The target is a DUF1330 domain-containing protein from Prosthecobacter: MSHLIQLLLPLYANDQKPFPEEFHARVGAELTEKFGGLTAYTRSPAEGRWNDLGQDVRDEIIIYEVMTSSLDEPWWGRYRRTLEARFHQDEVIIRALPMQRL

The starting binder is a nanobody (VHH): EVQLVESGGGVVQPGGSLRLSCAASGFILSKLTMYWYRQAAGIERELIAYIWPSGYIKYVDSVKGRFTISRDNSENTMYLQMNSLRAEDTGLYYCAREPDPDNEEDDDDDEPLHWGQGTLVTVSS

Modelled complex:
């Protein structure tokens, strides 16, 4: 069973300042070294998002995608914790989606 | 089996200098992000500087230009050179290591960073 792994990381820190470029470049380099390659893209807000108080919310993210034929769940769990510490985030989202490579 | 041992703390006058060491065992220090934190009495630990495997270094504004982080990979040791010390720099100084995704011992969510025991720096006038 092949999997598409999506790693969702914020572009902005909790204080709404952008993370330095080195933070995302390091993730890209780590994933390239471990998996041989990746696809990375940012999610642009195509629609405005507002909280219940009508405030503008920064929710831009970068999405890293890797495809793997072997899902090492414990490694991904540890990598998630590494990224939570590095990015000062309570939660980093990593998704594993079943896929078939054509 | 991961251990971090800080040393080099002591009592100095304002304007003085100290060099702290963080000796690591059980892992290769240059392969992971390493941190320096400090803690004044009654306050939470405060990050002051870090160094990535690549050599990327960051300091908080309060220590920029006064403190210098470095490492000696042959000794598996990280250093903090502290110059122009001020009374507000008084505290317990810790080194810490980020979680290692390739180390199964890092599965514990309760303590994401690995900490040393700390070395005391007192700046008194």
């Amino acid at each position: 069973m092949s999997h598409l792994i999506q790693l969702l990381l914020p572009l902005y820190a909790n204080d709404q300042k952008p993370f330095p470029e080195e933070f995302h470049a390091r993730v890209g380099a780590e994933l390239t070294e471990k998996f041989g390659g990746l696809t990375a893209y940012t999610r642009s807000p195509a629609e405005g998002r507002w909280n219940d108080l009508g405030q503008d919310v920064r929710d831009e993210i970068i999405i890293y995608e890797v495809m793997t034929s072997s899902l090492d769940e414990p490694w991904w769990g540890r990598y998630r914790r590494t990224l939570e510490a590095r990015f000062h985030q309570d939660e980093v989202i990593i998704r594993a989606l079943p896929m078939q490579r054509l | 089996e991961v251990q971090l041992v800080e040393s080099g703390g002591g009592v100095v006058q304002p304007g003085g200098s100290l060099r702290l060491s963080c000796a690591a065992s059980g892992f290769i220090l240059s392969k992971l992000t390493m941190y320096w934190y400090r803690q004044a009495a009654g306050i939470e630990r405060e990050l002051i500087a870090y160094i990535w495997p690549s050599g990327y270094i960051k300091y908080v504004d309060s220590v920029k230009g006064r403190f210098t982080i470095s490492r000696d990979n042959s000794e598996n040791t990280m250093y903090l050179q502290m110059n122009s010390l001020r009374a507000e720099d008084t505290g317990l100084y810790y080194c810490a290591r980020e979680p290692d995704p390739d180390n199964e011992e890092d599965d514990d969510d309760d303590e994401p960073l690995h900490w040393g025991q700390g070395t005391l720096v007192t700046v008194s006038s």

The site is largely helical and rich in arginine. On one side, the binder's CDR2 residue W52 lies against target E22, F23 and R26. On the other, CDR3 places P101 against target W75, R78 and Y79, while its acidic residues form salt bridges with target R26, R78, R81 and R86. Numbering is sequential along each chain rather than by an antibody scheme.

All structures and outcomes here come from computational prediction, not from experiment. Each trial is compared with the reference, the best design up to that point.

## Trial 1: positions 52 and 99

Binder W52 touches target E22, F23 and R26, and binder P99 touches target T82. What follows from W to F at position 52 with P to V at position 99?

The pair is predicted to improve binding and becomes the reference. F52 rests against target E22, F23 and R86, while V99 meets target R78 and keeps the backbone hydrogen bond to T82. Binder Y50 and L113 gain contacts, though D109 loses its salt bridge to target R81. This trial alone cannot divide the credit.

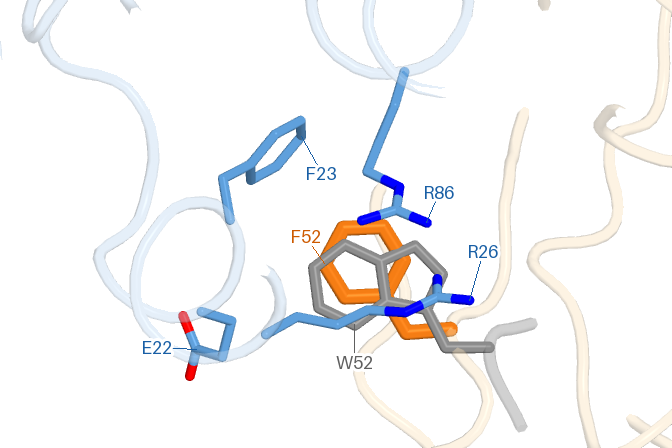
W to F at position 52, with the old side chain gray, the new one orange, and target E22, F23, R26 and R86 blue. Here and below, any dashes link polar atoms that lie close in one sampled model; the text counts only contacts that most of the models share.

## Trial 2: position 101

Binder P101 sits against target W75 and Y79, with a backbone hydrogen bond to R78. What does P to W at position 101 do?

Predicted affinity falls, and the reference stands. The tryptophan touches target W75, R78, Y79 and T82, but the binder shifts and the backbone hydrogen bonds to R78 and T82 disappear. The larger ring probably cannot fit without displacing the loop.

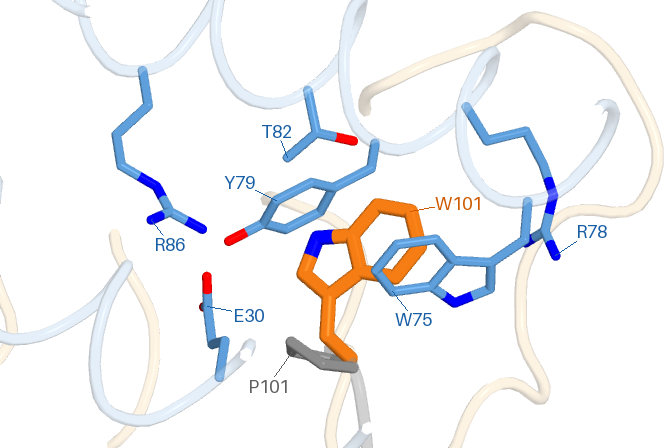
P to W at position 101 near target W75, R78, Y79 and T82, with the old binder laid onto the new pose.

## Trial 3: positions 35 and 101

Binder Y35 grazes target A85 and R86, while binder P101 contacts target W75, R78 and Y79. How does Y to H at position 35 fare with P to N at position 101?

The pair is expected to reduce affinity sharply and is dropped. No reliable bound arrangement emerges. Losing proline's rigid, nonpolar ring is a plausible cause, but the histidine may also contribute.

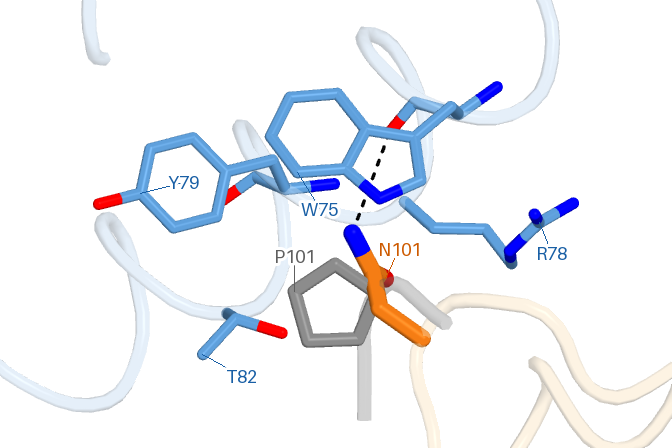
P to N at position 101, with target W75, R78, Y79 and T82.

## Trial 4: position 56

Binder Y56 lies against target P20 and E22. What happens when Y to F at position 56 removes its hydroxyl?

Predicted affinity rises, and F56 joins the reference. The ring keeps both contacts and also reaches target F23. Elsewhere, binder Y35 hydrogen bonds to the backbone of target R86, and binder D61 forms a salt bridge with target K17. A less polar ring may settle more easily beside the target's proline and phenylalanine.

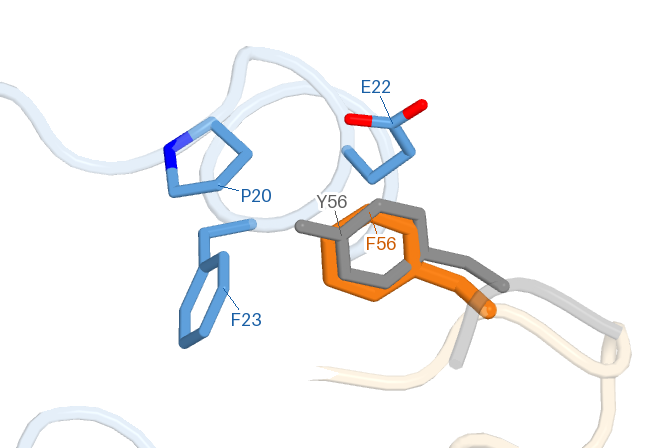
Y to F at position 56, with target P20, E22 and F23.

## Trial 5: positions 108 and 110

In CDR3, D108 and D110 only brush target R81. What is the effect of D to K at position 108 with D to L at position 110?

Together they are expected to enhance affinity, and both are carried forward. K108 has no consistent target contact and L110 remains at the fringe of target R81, so the contacts do not explain the gain.

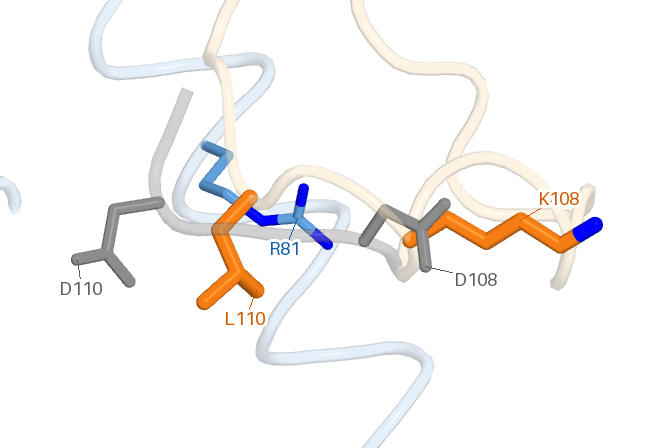
D to K at position 108 and D to L at position 110, with target R81.

## Trial 6: position 33

In CDR1, T33 hydrogen bonds to target R26. How does the design respond to T to V at position 33?

The substitution is predicted to improve binding and enters the reference. Valine, similar in size but lacking a hydroxyl, only skims target R26 and R86. Target R26 gains a hydrogen bond with the backbone of binder K31 and loses its salt bridge with binder E98, which now lies near the like-charged target E30. Binder S54 also hydrogen bonds to target E22. The benefit may come from this rearrangement more than from valine's own contacts.

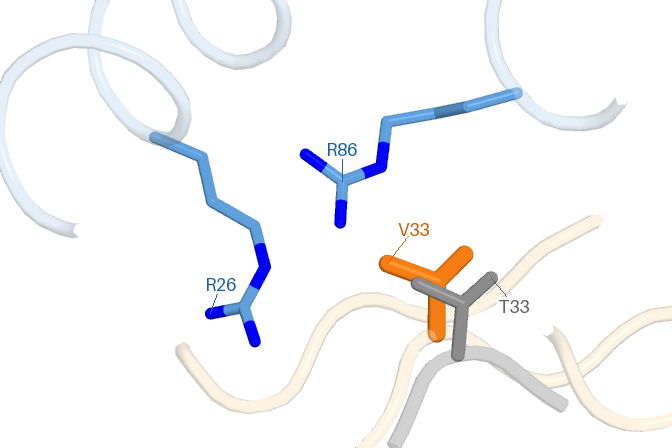
T to V at position 33, with target R26 and R86.

## Trial 7: position 52

Binder F52 nestles among target E22, F23, R26 and R86. What comes of F to K at position 52?

Predicted affinity falls steeply, so F52 stays. The binder can no longer be placed with confidence. Although lysine could in principle pair with target E22, it probably sacrifices ring packing and brings positive charge too near the arginines.

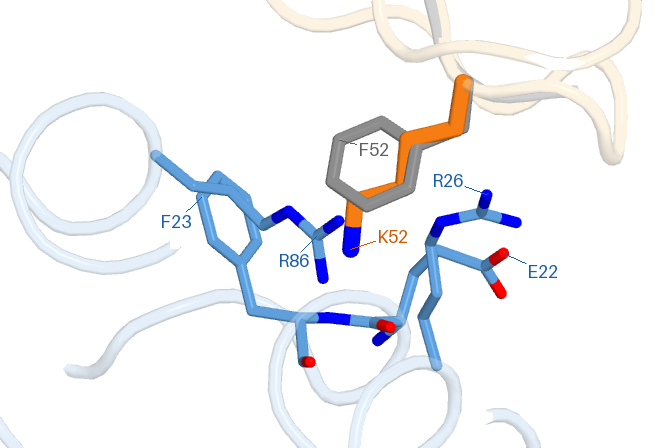
F to K at position 52, laid onto the reference pose beside target E22, F23, R26 and R86.

## Trial 8: positions 54 and 56

Binder S54 hydrogen bonds to target E22, and binder F56 covers target P20 and E22. What about S to Y at position 54 with F to Q at position 56?

This combination is predicted to impair binding severely and is set aside. Y54 finds no lasting partner, Q56 hardly reaches target E22, and binder K31 loses its bond to target R26. Both substitutions remove an interaction, so either or both could be responsible.

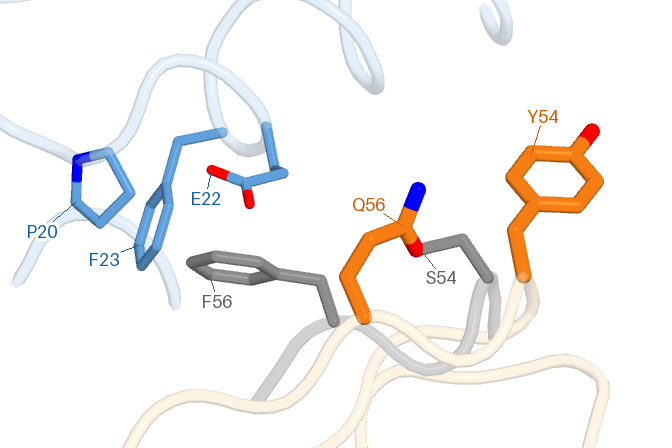
S to Y at position 54 and F to Q at position 56, with target P20, E22 and F23.

## Trial 9: position 110

Binder L110 makes glancing contact with target R81. Does L to G at position 110 change anything?

Predicted affinity is about the same, and the reference keeps leucine. Glycine is likewise at the edge of target R81, while binder K58 gains contact with target F23. The leucine side chain appears to contribute little.

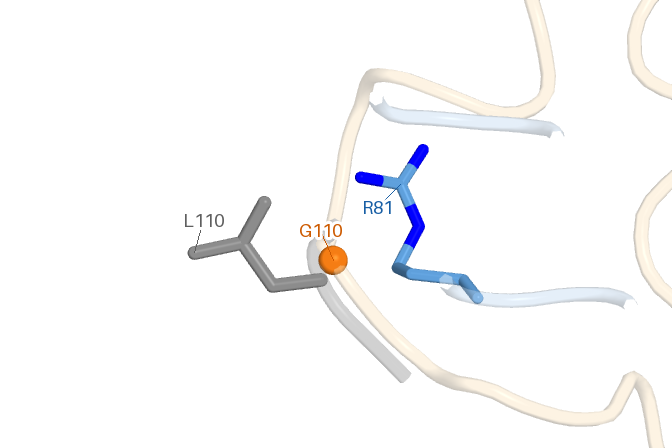
L to G at position 110, with target R81.

## Trial 10: position 110

With binder L110 lightly touching target R81, what does L to D at position 110, a return to the starting residue, do?

It is expected to leave affinity essentially unchanged and is not adopted. Despite its opposite charge, aspartate only brushes target R81. This tolerance suggests that the gain in trial 5 came from position 108, though that substitution is not tested alone.

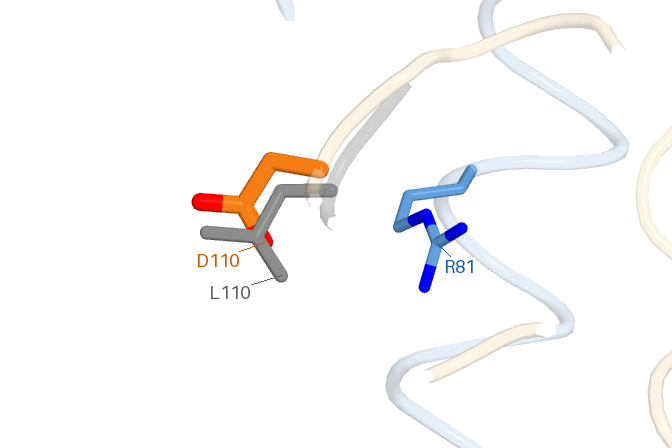
L to D at position 110, with target R81.

## Trial 11: position 52

Binder F52 contacts target E22, F23, R26 and R86. How does F to W at position 52, restoring the original ring, compare?

The reversal is expected to reduce affinity, and the reference holds. Tryptophan touches the same residues, but binder K31 loses its hydrogen bond to target R26 and binder P101 its packing against target R78. The bulkier ring seems to disturb the fit elsewhere, which supports a role for F52 in the gain of trial 1.

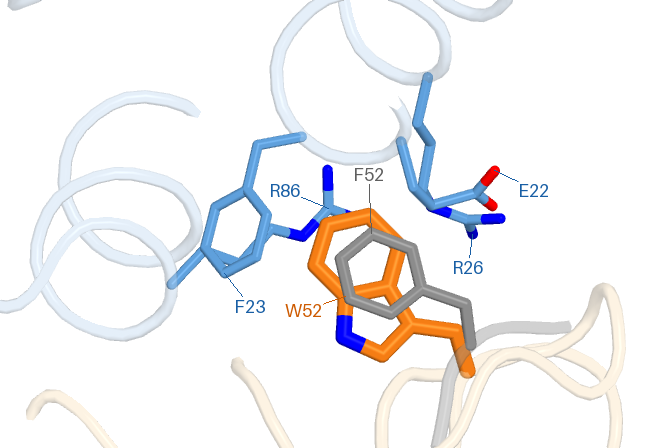
F to W at position 52, with target E22, F23, R26 and R86.

## Trial 12: positions 52 and 104

Binder F52 sits among target E22, F23, R26 and R86, whereas E104 in CDR3 scarcely meets target R78. What results from F to H at position 52 with E to D at position 104?

Predicted affinity falls a long way, and neither is kept. The modelled complex is too uncertain to show contacts. The sensitivity of position 52 makes the smaller, more polar histidine the likelier cause, without clearing D104.

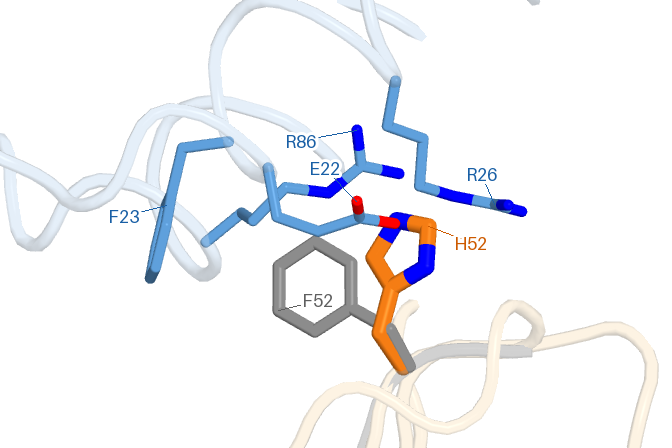
F to H at position 52, laid onto the reference pose beside target E22, F23, R26 and R86.

## Trial 13: positions 56 and 113

Binder F56 rests on target P20 and E22, and L113 in CDR3 on target A85. How does F to K at position 56 fare with L to I at position 113?

The pair is predicted to impair binding greatly and is discarded. No dependable pose is found. Lysine probably cannot replace the ring's flat packing surface, although isoleucine's different branching may matter too.

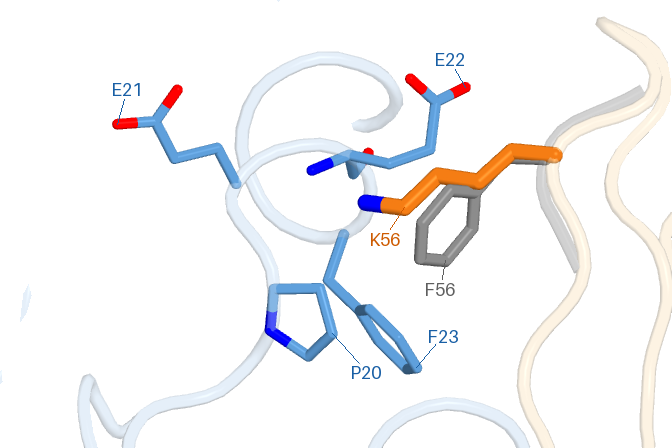
F to K at position 56, laid onto the reference pose beside target P20, E21, E22 and F23.

## Trial 14: position 58

In CDR2, K58 leans on target P20. What happens with K to G at position 58?

Predicted affinity rises, making this the new reference. Glycine has no persistent target contact, so no new interaction accounts for the result. Removing a long, positive side chain might ease crowding or repulsion near target K17, but that is conjecture.

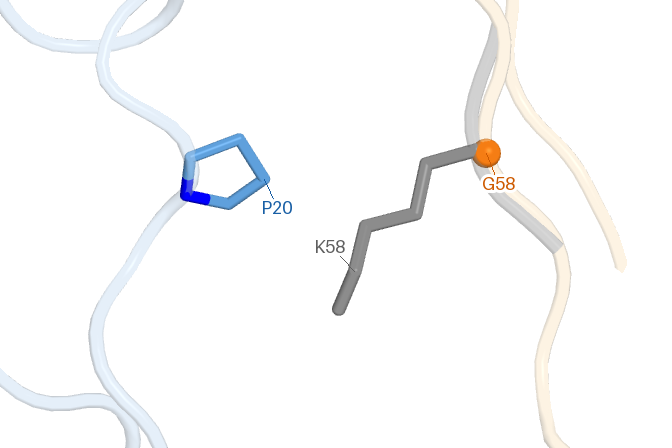
K to G at position 58, with target P20.

## Trial 15: position 52

Binder F52 still lies against target E22, F23, R26 and R86. What does F to P at position 52 bring?

It is expected to reduce affinity drastically, and phenylalanine remains. Proline only grazes target E22 and R26. Binder S54 loses its hydrogen bond to target E22, and binder F56 its contact with target P20. Proline is probably too short to fill the space and may also distort CDR2.

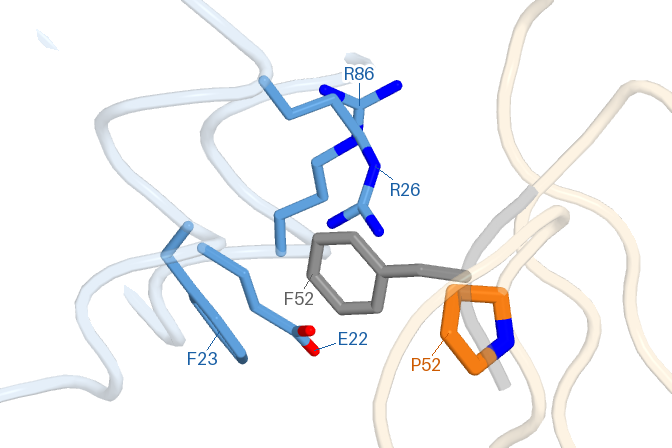
F to P at position 52, with target E22, F23, R26 and R86.

## Trial 16: position 35

In the reference, Y35 of CDR1 has only faint contact with target A85 and R86. What follows from Y to F at position 35?

Predicted binding holds roughly level, and tyrosine is retained. Phenylalanine makes the same marginal contacts, suggesting that the hydroxyl is dispensable.

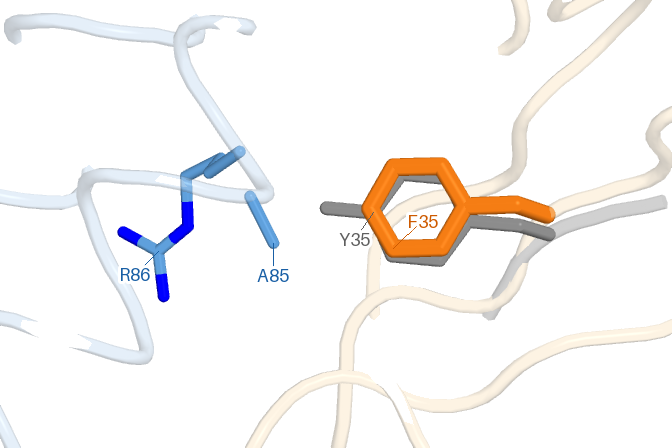
Y to F at position 35, with target A85 and R86.

## Trial 17: position 109

Binder D109 makes a backbone hydrogen bond to target R81. What is the effect of D to N at position 109?

Little change in affinity is expected, and the reference stands. Asparagine only skirts target R81, so neither that bond nor the negative charge here appears essential.

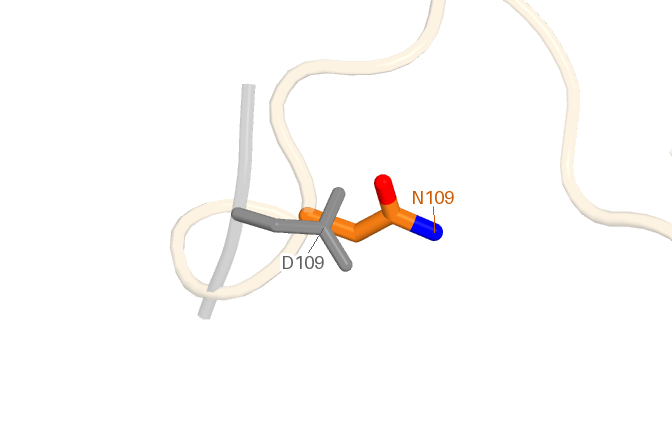
D to N at position 109, with no target residue near enough to be drawn.

## What the target favors

The best design overall comes from trial 14: EVQLVESGGGVVQPGGSLRLSCAASGFILSKLVMYWYRQAAGIERELIAYIFPSGFIGYVDSVKGRFTISRDNSENTMYLQMNSLRAEDTGLYYCAREVDPDNEEDDKDLEPLHWGQGTLVTVSS

It differs from the start by V33, F52, F56, G58, V99, K108 and L110. Its predicted binding is far better, and its interface is modelled with confidence.

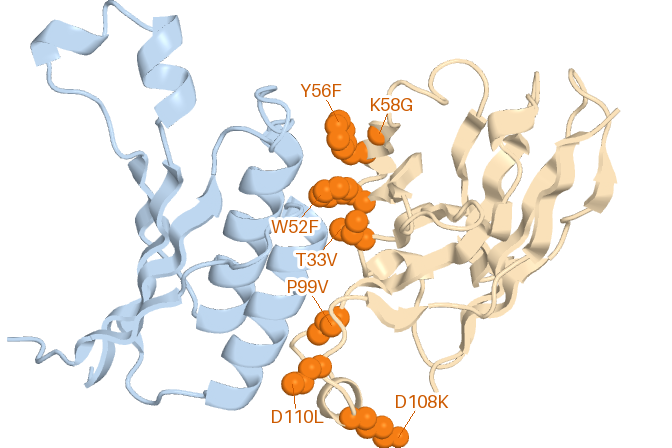
The final complex, with the target pale blue, the binder pale orange and the side chains that differ from the start as orange spheres.

The predictions favor nonpolar rings in CDR2. Phenylalanine is the best residue tried at position 52, among target E22, F23, R26 and R86, and at position 56, against target P20 and E22. Nearby, binder Y50 rests on target F23, while binder S54 and the K31 backbone hydrogen bond to target E22 and R26, respectively. Valine at position 33 and glycine at position 58 are also preferred, apparently for indirect reasons.

In CDR3, the favored design sets compact nonpolar residues, V99, P101 and L113, along the target's helical stretch from W75 to A85. Acidic side chains supply salt bridges, from binder E98 to target R86 and from binder D107 to target R78 and R81, though neither is varied. Binder positions 109 and 110 tolerate the substitutions tried, and position 35 accepts phenylalanine.

The predictions argue against tryptophan, lysine or proline at position 52 and against tryptophan at position 101. Less certainly, because the evidence comes from paired substitutions, they also disfavor histidine at position 52, tyrosine at position 54, glutamine or lysine at position 56, and asparagine at position 101.